# Designing a minibinder for a Streptomyces DUF3052 protein

A surface that mixes exposed β-strands with lysines and arginines poses a double problem. The strands present nonpolar side chains and backbone groups in fixed positions, while the charged side chains are long, flexible and well solvated. A binder has to fit the former and compensate for any water it strips from the latter. Such a site was the subject here, on a DUF3052 domain-containing protein from Streptomyces.

Target sequence: MAAPTKTVAQKLLIKPGTTVWATPEEHLPLIGALPVDVDVADVLSTATTGLMFAADESALHRLLDEHRDGLSGAVNFWVVYPKGNKADINRDSLRRILAEYGMRPIAQIAVDETWSALRFRMLREGEVFDADARD

Starting binder, a helical design of 65 residues: QSILERFYEEMKEEAEILREQGYSKDDIFEFLSEAYQEFREELDEEDREILEDLWDKFMEWLFNQ

Co-folded model of the target and the binder:
């Protein structure tokens, strides 16, 4: 009868029996319940899913710089950020900032009324990606 | 027969309808990302790679309107 509603963790593609890395780790509860047998990883490069929580551009740059070595191996990587223009961070600024680290957006989901998550992947060899917002 | 190309064309059609209804490009991307990721999960690895390329094309189309 009723179709099951996906949890935030499901929308983030977090699977049972996998590992999640989050920075700052204290923000992990923002995504709610995790699937069964999900462990929290200490290092991004060893995790199946990486979550980076950033409230503004300064925080995002700091986190990306701190964890730069793990970005190239990120398989399921999301930046969780505040909706609207309450901070200087939004989809367009994320697009430009992550391009400095060789990444591009590939999906977006709502976490709640306050937070969105934007998924990124590494640019492929030879891929052309225009990070400027020309909409 | 390419169900993947049909999905791509349907996303463009749905995006156009939502723009006519006043939704922003960001709202449309958020709405359609869920459908994309659900469909992707049902595919094998080869079809996923093809779908990912089509989705990249869709994102470029949507944001260059």
């Amino acid at each position: 009868m009723a179709a099951p509603t996906k949890t935030v963790a499901q929308k983030l593609l977090i699977k049972p029996g996998t590992t999640v890395w989050a920075t700052p780790e204290e923000h992990l509860p923002l995504i709610g319940a995790l699937p069964v047998d999900v462990d929290v990883a200490d290092v991004l490069s060893t995790a199946t899913t990486g979550l980076m929580f950033a409230a503004d551009e300064s925080a995002l740059h700091r986190l990306l710089d701190e964890h730069r070595d793990g970005l190239s191996g990120a398989v399921n990587f999301w930046v969780v950020y505040p909706k609207g223009n309450k901070a200087d961070i939004n989809r367009d600024s994320l697009r430009r900032i992550l391009a400095e680290y060789g990444m591009r957006p590939i999906a977006q989901i709502a976490v709640d009324e306050t937070w969105s998550a934007l998924r990124f992947r590494m640019l492929r060899e030879g891929e052309v990606f225009d990070a400027d917002a020309r909409d | 027969q390419s169900i993947l190309e049909r999905f791509y064309e349907e996303m463009k059609e749905e995006a156009e309808i939502l723009r006519e209804q006043g939704y922003s490009k960001d709202d449309i991307f958020e709405f359609l990302s869920e459908a994309y990721q659900e469909f992707r999960e049902e595919l094998d690895e080869e079809d996923r790679e093809i779908l990912e390329d089509l989705w990249d094309k869709f994102m470029e189309w949507l944001f260059n309107q």

All structures and binding effects described here came from computation rather than experiment.

At the start, binder helix 2 lay against the target's strands. Its F29, E30 and S33 gathered around target Q108, Q37 reached target L13 and W78, and E38 and E41 paired with target K6 and K15. On helix 3, W55 and M59 met target I106, while E52, D53 and D56 formed salt bridges with target arginines.

A script chose the substitutions. Each mutant was built on the best design so far, called the template, and compared with it.

## 1. D26F+E41R+F63P

D26F+E41R+F63P ranked lower than the starting template and could not be placed reliably on the target. E41 had paired with target K15, and F63 had rested against target R91 and D135. Arginine facing lysine and proline within a helix were both plausible liabilities, but neither was tested alone.

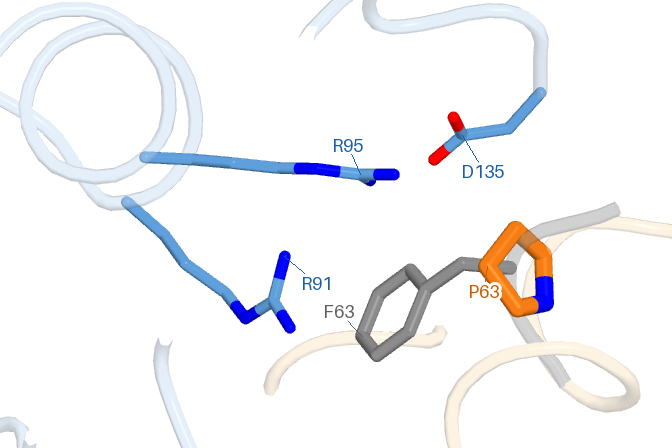
F63P overlaid on the earlier pose, with the old side chain gray, the new one orange, and target R91, R95 and D135 blue. Throughout, dashed lines are the polar contacts of just the one model drawn; some don't hold up in repeat predictions, and the text doesn't count them.

## 2. D26N+E52S

D26N+E52S was a predicted loss. D26 had only grazed target R91 and Q108, whereas E52 had formed a salt bridge with target R124. Removing negative charge may have reduced attraction to this basic surface, although the mutant's binding geometry was too uncertain to confirm that.

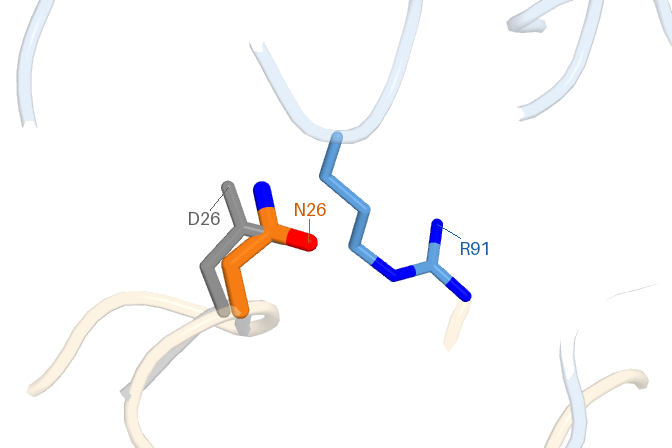
D26N overlaid on the earlier pose, beside target R91.

## 3. D26T+E30A

D26T+E30A scored below the template, with no dependable model of the complex. E30 had hydrogen-bonded to target Q108 and S116 and lain against target I109 and A110. Alanine has neither the reach nor the polar tip for that role, a possible cost alongside any from D26T.

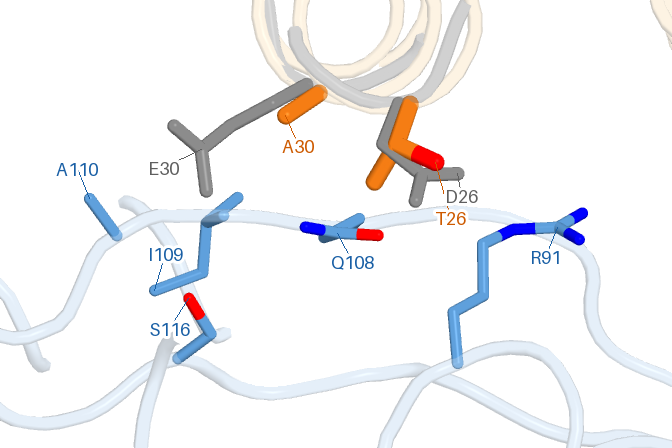
E30A and D26T overlaid on the earlier pose, with target R91, Q108, I109, A110 and S116.

## 4. E30Q+M59F

E30Q+M59F was expected to be a weaker binder, and its placement was unresolved. Glutamine kept the size of E30 but lost its charge and replaced an acceptor with a donor. Phenylalanine put a rigid ring where flexible M59 had touched target I106. Either could have spoiled the fit.

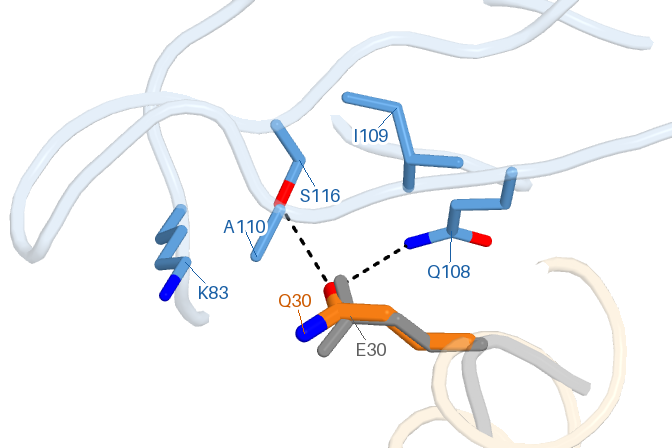
E30Q among target K83, Q108, I109, A110 and S116.

## 5. E14I+E38D

E14I+E38D ranked higher and became the template. Position 14, on helix 1, made no lasting target contact before or after. The shorter D38 kept the salt bridge to target K6 while giving up packing against it. Binder R40 also ceased to sit near target R119, which may have eased repulsion, but the contacts offered no firm explanation.

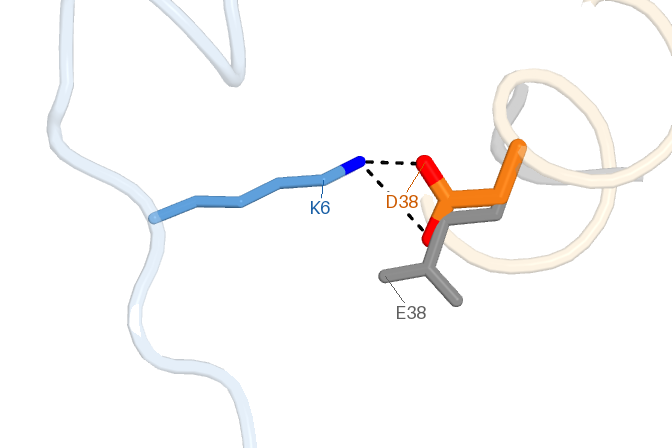
E38D beside target K6.

## 6. E41R+D56Q

E41R+D56Q brought a large predicted loss and left no credible bound arrangement. In the template, E41 had paired with target K15, and D56 with target R121 and R124. Reversing one charge and neutralizing the other probably undermined attraction along both contacting helices.

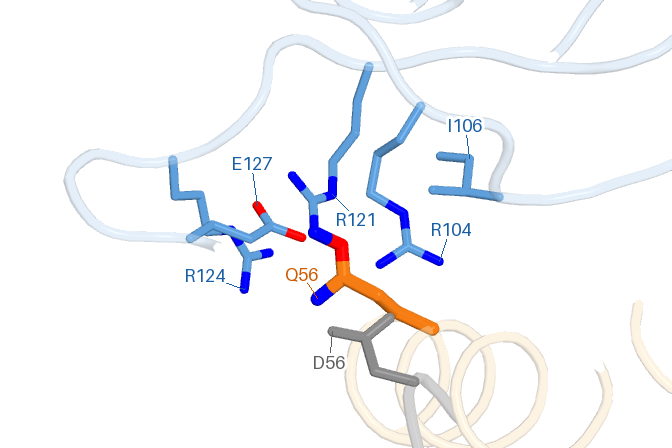
D56Q with target R104, I106, R121, R124 and E127.

## 7. E52L+D56S+M59D

E52L+D56S+M59D scored below the template. Its new contacts looked reasonable: L52 leaned on target I106 and R121, S56 hydrogen-bonded to target R104, and D59 paired with target R91 and R104. However, the D56 salt bridges, the M59 packing and the hydrogen bond from E30 to target Q108 all disappeared. Those losses may have outweighed the gains.

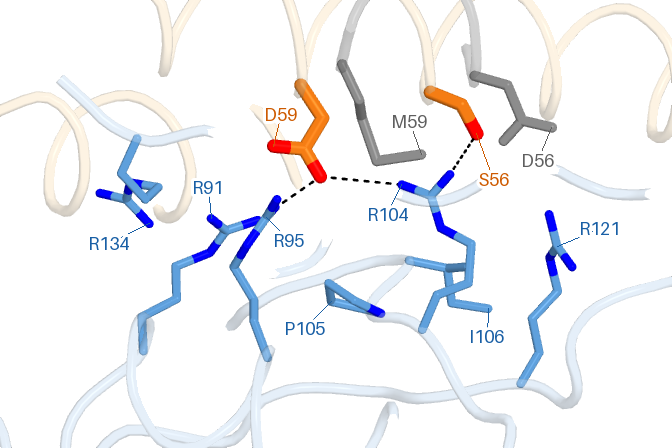
M59D and D56S near target R91, R104, I106 and R121.

## 8. R48K+D56Y

R48K+D56Y ranked far lower, and where it would sit was unclear. R48 had made no consistent target contact, so suspicion fell mainly on D56Y, which put a bulky, neutral ring in place of a carboxylate paired with target R121 and R124.

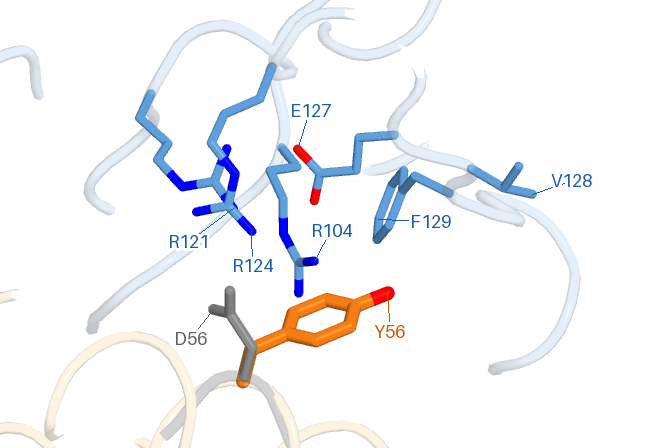
D56Y overlaid on the earlier pose, near target R104, R121, R124 and E127.

## 9. E30Y+E41D+M59E

A predicted loss followed E30Y+E41D+M59E, with no trustworthy structure to interpret. Tyrosine may have been too large for the place E30 occupied against target Q108, I109 and A110. The shortened acid at 41 and the new charge at 59 prevented a clean assignment.

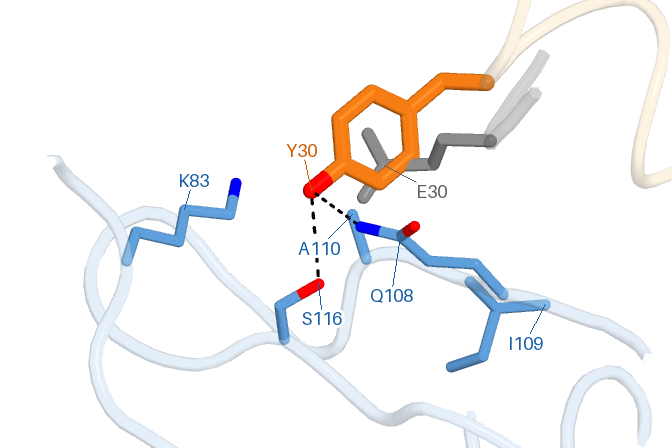
E30Y among target K83, Q108, I109, A110 and S116.

## 10. F29W+W55M+M59D

F29W+W55M+M59D scored far above the template and replaced it. Like F29, W29 lay against target R91 and Q108, and it added a hydrogen bond to Q108 while leaving target I106 and A107. D59 traded packing against target I106 for a salt bridge with target R91. M55 lost the hydrogen bond that W55 had made to the target I106 backbone.

The binder also shifted: Y36 now bonded to that backbone, E41 left target K15, and R40 again approached target R119. Better polar pairing around target R91 and Q108 plausibly helped, but the credit belonged to the combination.

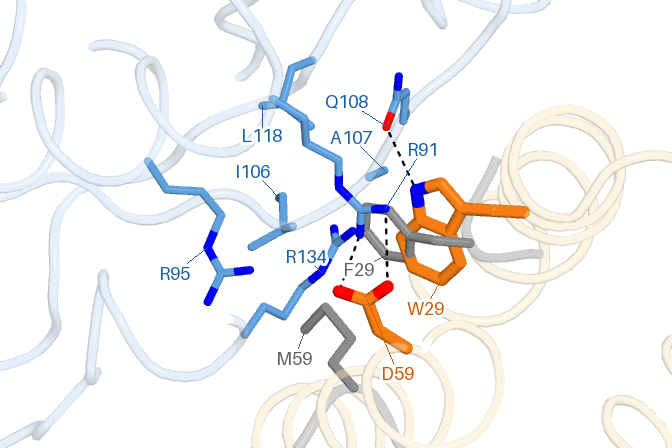
F29W and M59D near target R91, I106, A107 and Q108.

## 11. E49Q+D56S

E49Q+D56S was expected to bind more weakly. The salt bridges from E49 to target R124 and from D56 to target R104 gave way to hydrogen bonds, with S56 also reaching target R121 and the P105 backbone. The binder moved, and W29 lost its hydrogen bond to target Q108. In this setting, the neutral contacts apparently fell short of what they replaced.

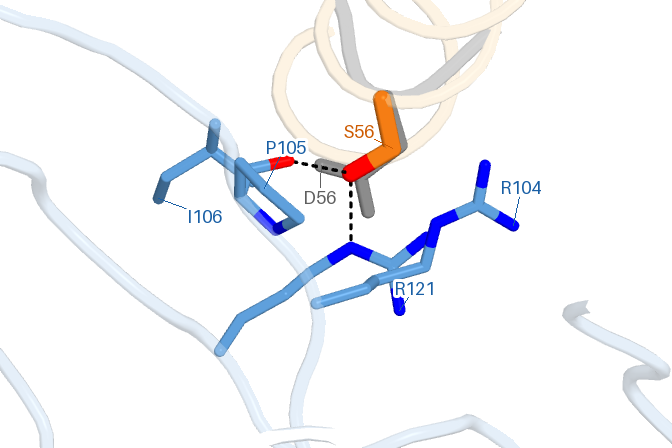
D56S with target R104, P105, I106 and R121, the old binder overlaid on the new pose.

## 12. E49Q+E52L

E49Q+E52L scored far below the template. E49 had formed a salt bridge with target R124, and E52 with target R121 and R124. Afterwards, Q49 hydrogen-bonded to target R124 and L52 rested on target I106 and R121. Losing both acids may have been especially costly while the binder still carried positive R40 in this region.

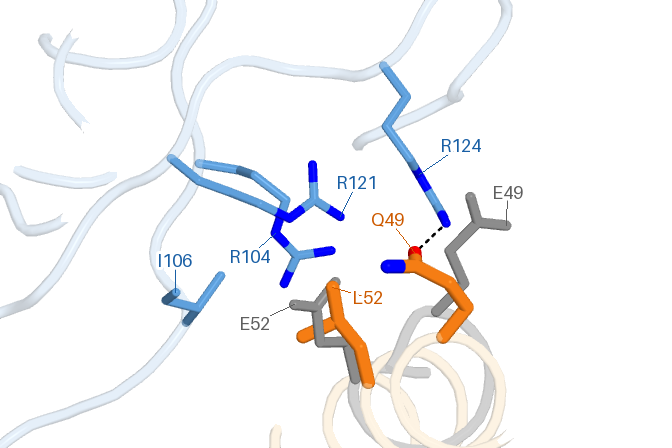
E52L and E49Q with target R104, I106, R121 and R124.

## 13. D56T+D59F

D56T+D59F produced a large predicted loss. In a shifted pose, T56 touched target I106, and F59 spread across target P105 through Q108 and L118. The salt bridges from these positions to target R104 and R91 vanished, as did the hydrogen bonds from W29 and E30 to target Q108. Broader packing seemed a poor exchange for that polar network.

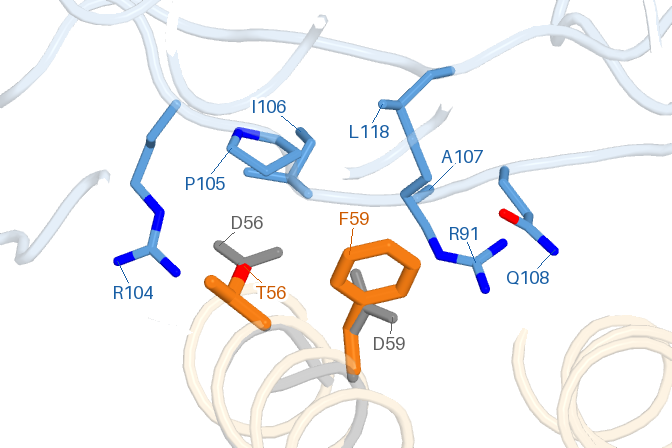
D59F and D56T near target R91, R104, I106 and Q108, the old binder overlaid on the new pose.

## 14. R40K+E41H

R40K+E41H ranked far lower and had no well-defined binding mode. Lysine preserved the positive charge that R40 had held near target R119, R121 and R124. Histidine, usually neutral, replaced an acid that had paired with target R119 and touched target L13. The mutant thus probably kept a repulsion while losing an attraction.

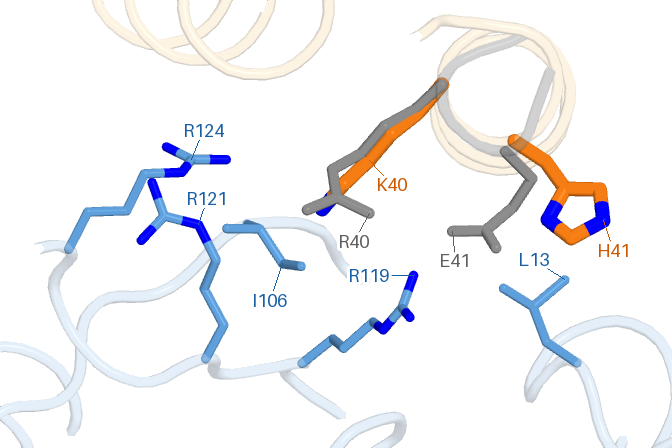
R40K and E41H overlaid on the earlier pose, near target L13, R119, R121 and R124.

## 15. R40E+D56S

R40E+D56S gave a predicted gain and was carried forward. E40 formed a salt bridge with target R119, where R40 had faced like charges. S56 gave up the salt bridge to target R104 but lay against it, hydrogen-bonding to target R121 and the P105 backbone. Elsewhere, a hydrogen bond to target Q108 passed from W29 to D26.

Serine had made similar contacts in mutant 11, which ranked lower. That suggested the charge reversal as the helpful change, although it was never tested alone.

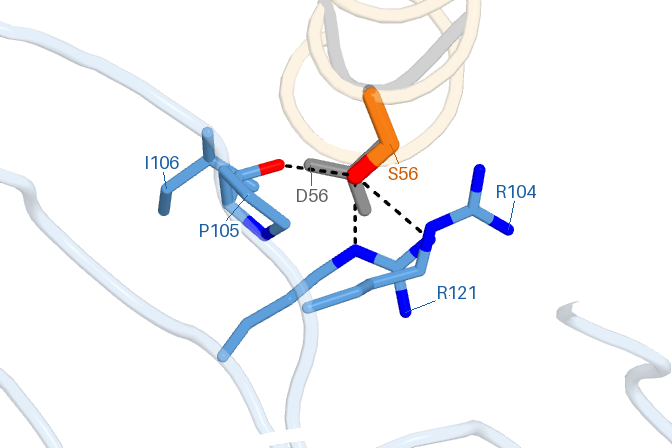
D56S beside target R104, P105, I106 and R121, the old binder overlaid on the new pose.

## 16. R19L+N64S

R19L+N64S ranked higher, and both substitutions were kept. Position 19 had no persistent target contact in either form, and S64 lost the faint contact of N64 with target A133 and R134. E49 gained packing against target R124, while E60 lost a salt bridge to target R104. These changes did not explain the result.

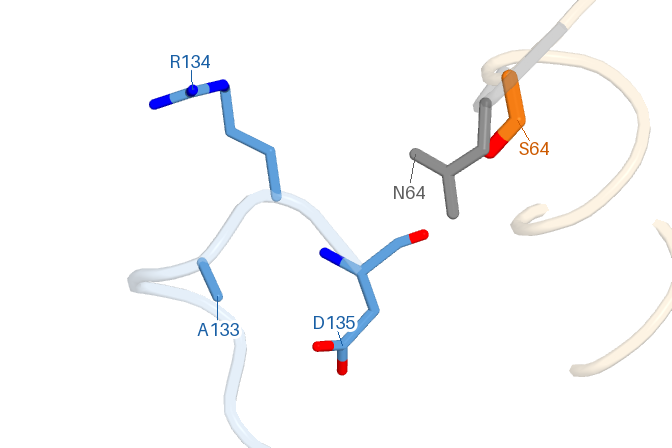
N64S beside target A133, R134 and D135.

## 17. Y36F+E49Q+E52L

Y36F+E49Q+E52L was expected to be a stronger binder and became the template. Lacking a hydroxyl, F36 lost the hydrogen bond to the target I106 backbone, and its packing went too. Q49 hydrogen-bonded to target R124. L52 merely brushed target I106 and the nearby arginines, whereas E52 had paired with target R119 and R124.

The contacts gave little reason for a gain, and E49Q+E52L had fared badly in mutant 12. Perhaps E40 now made those acids dispensable, but Y36F and the other intervening substitutions could also have mattered.

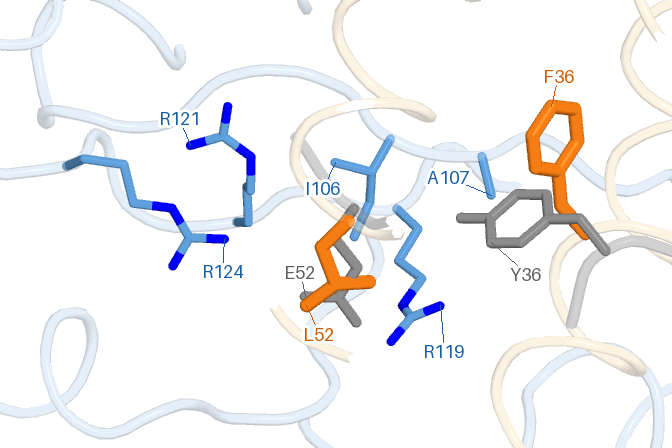
E52L and Y36F with target I106, A107, R119, R121 and R124.

## 18. E41D+Q49K

E41D+Q49K ranked about level with the template, which was retained. D41 preserved the salt bridge to target K15. K49 kept the backbone hydrogen bond to target R124 but lost the side-chain one. A shorter acid apparently sufficed at 41, and a backbone contact can survive a change of side chain.

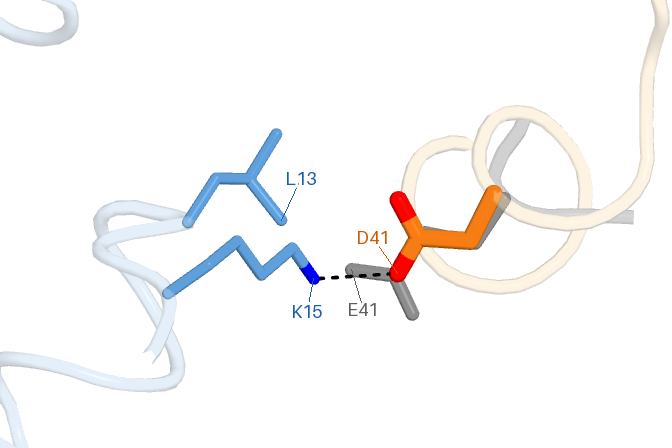
E41D beside target L13 and K15.

## 19. E30Q+D59I

E30Q+D59I scored far below the template and yielded no convincing complex. E30 had hydrogen-bonded to target Q108 and S116, while D59 had paired with target R91 and touched target P105. Neutralizing both probably loosened anchors on separate helices, and β-branched isoleucine may also have fitted poorly.

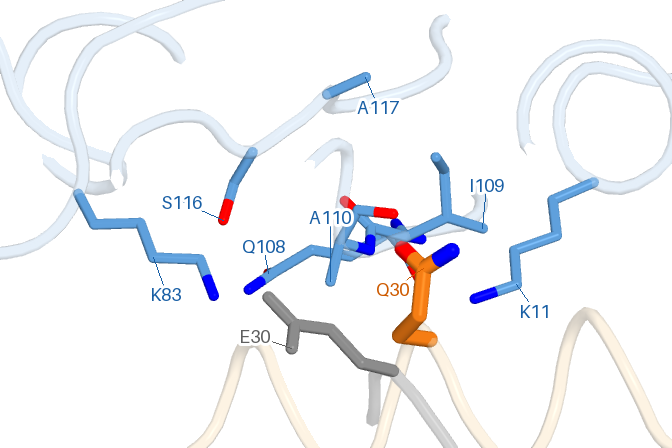
E30Q overlaid on the earlier pose, near target Q108, I109, A110 and S116.

## The final design and what the target wants

Mutant 17 was the best design overall. It ranked far higher than the start, with a confidently predicted interface, and carried E14I+R19L+F29W+Y36F+E38D+R40E+E49Q+E52L+W55M+D56S+M59D+N64S.

Final sequence: QSILERFYEEMKEIAEILLEQGYSKDDIWEFLSEAFQDFEEELDEEDRQILLDLMSKFDEWLFSQ

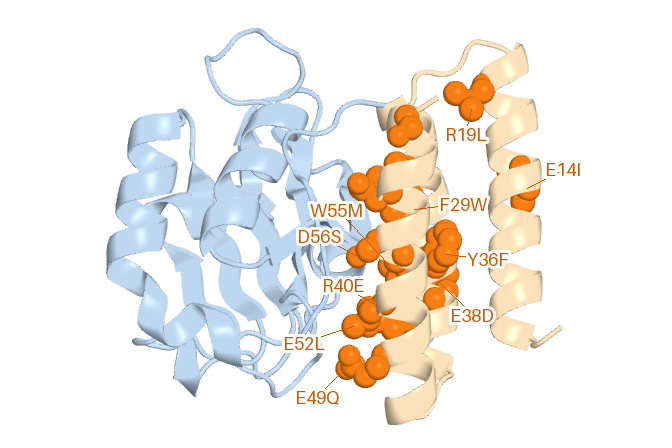
The final complex, with the target pale blue, the binder pale orange and side chains that differ from the start as orange spheres.

On binder helix 2, the predictions favored a close fit to target A107 through A110, made by tryptophan at 29, glutamate at 30 and a small serine at 33, with D26 hydrogen-bonding to target Q108. Every mutant that replaced D26 or E30 ranked lower, though always with other substitutions present. Q37 lay against target L13 and W78 but, like S33, was never varied. Acids at 34, 38, 40 and 41 matched target K11, K6, R119 and K15, respectively.

On helix 3, the favored design placed aspartate at 59 against target R91, D53 against target R121 and R124, and E60 against target R95. Polar Q49 and small S56 supplied hydrogen bonds, while nonpolar M55 and F63 covered target I106 and R91. Q49, L52, S56 and D59 each appeared in both higher- and lower-ranking mutants, so they had to be judged together with their neighbors.

The predictions disfavored combinations with arginine or histidine at 41, glutamine or tyrosine at 56, phenylalanine or isoleucine at 59, or proline at 63. They also disfavored removing acids from helix 3 while position 40 remained positive. Overall, they favored snug packing on the target's strands, surrounded by carboxylates within reach of its lysines and arginines.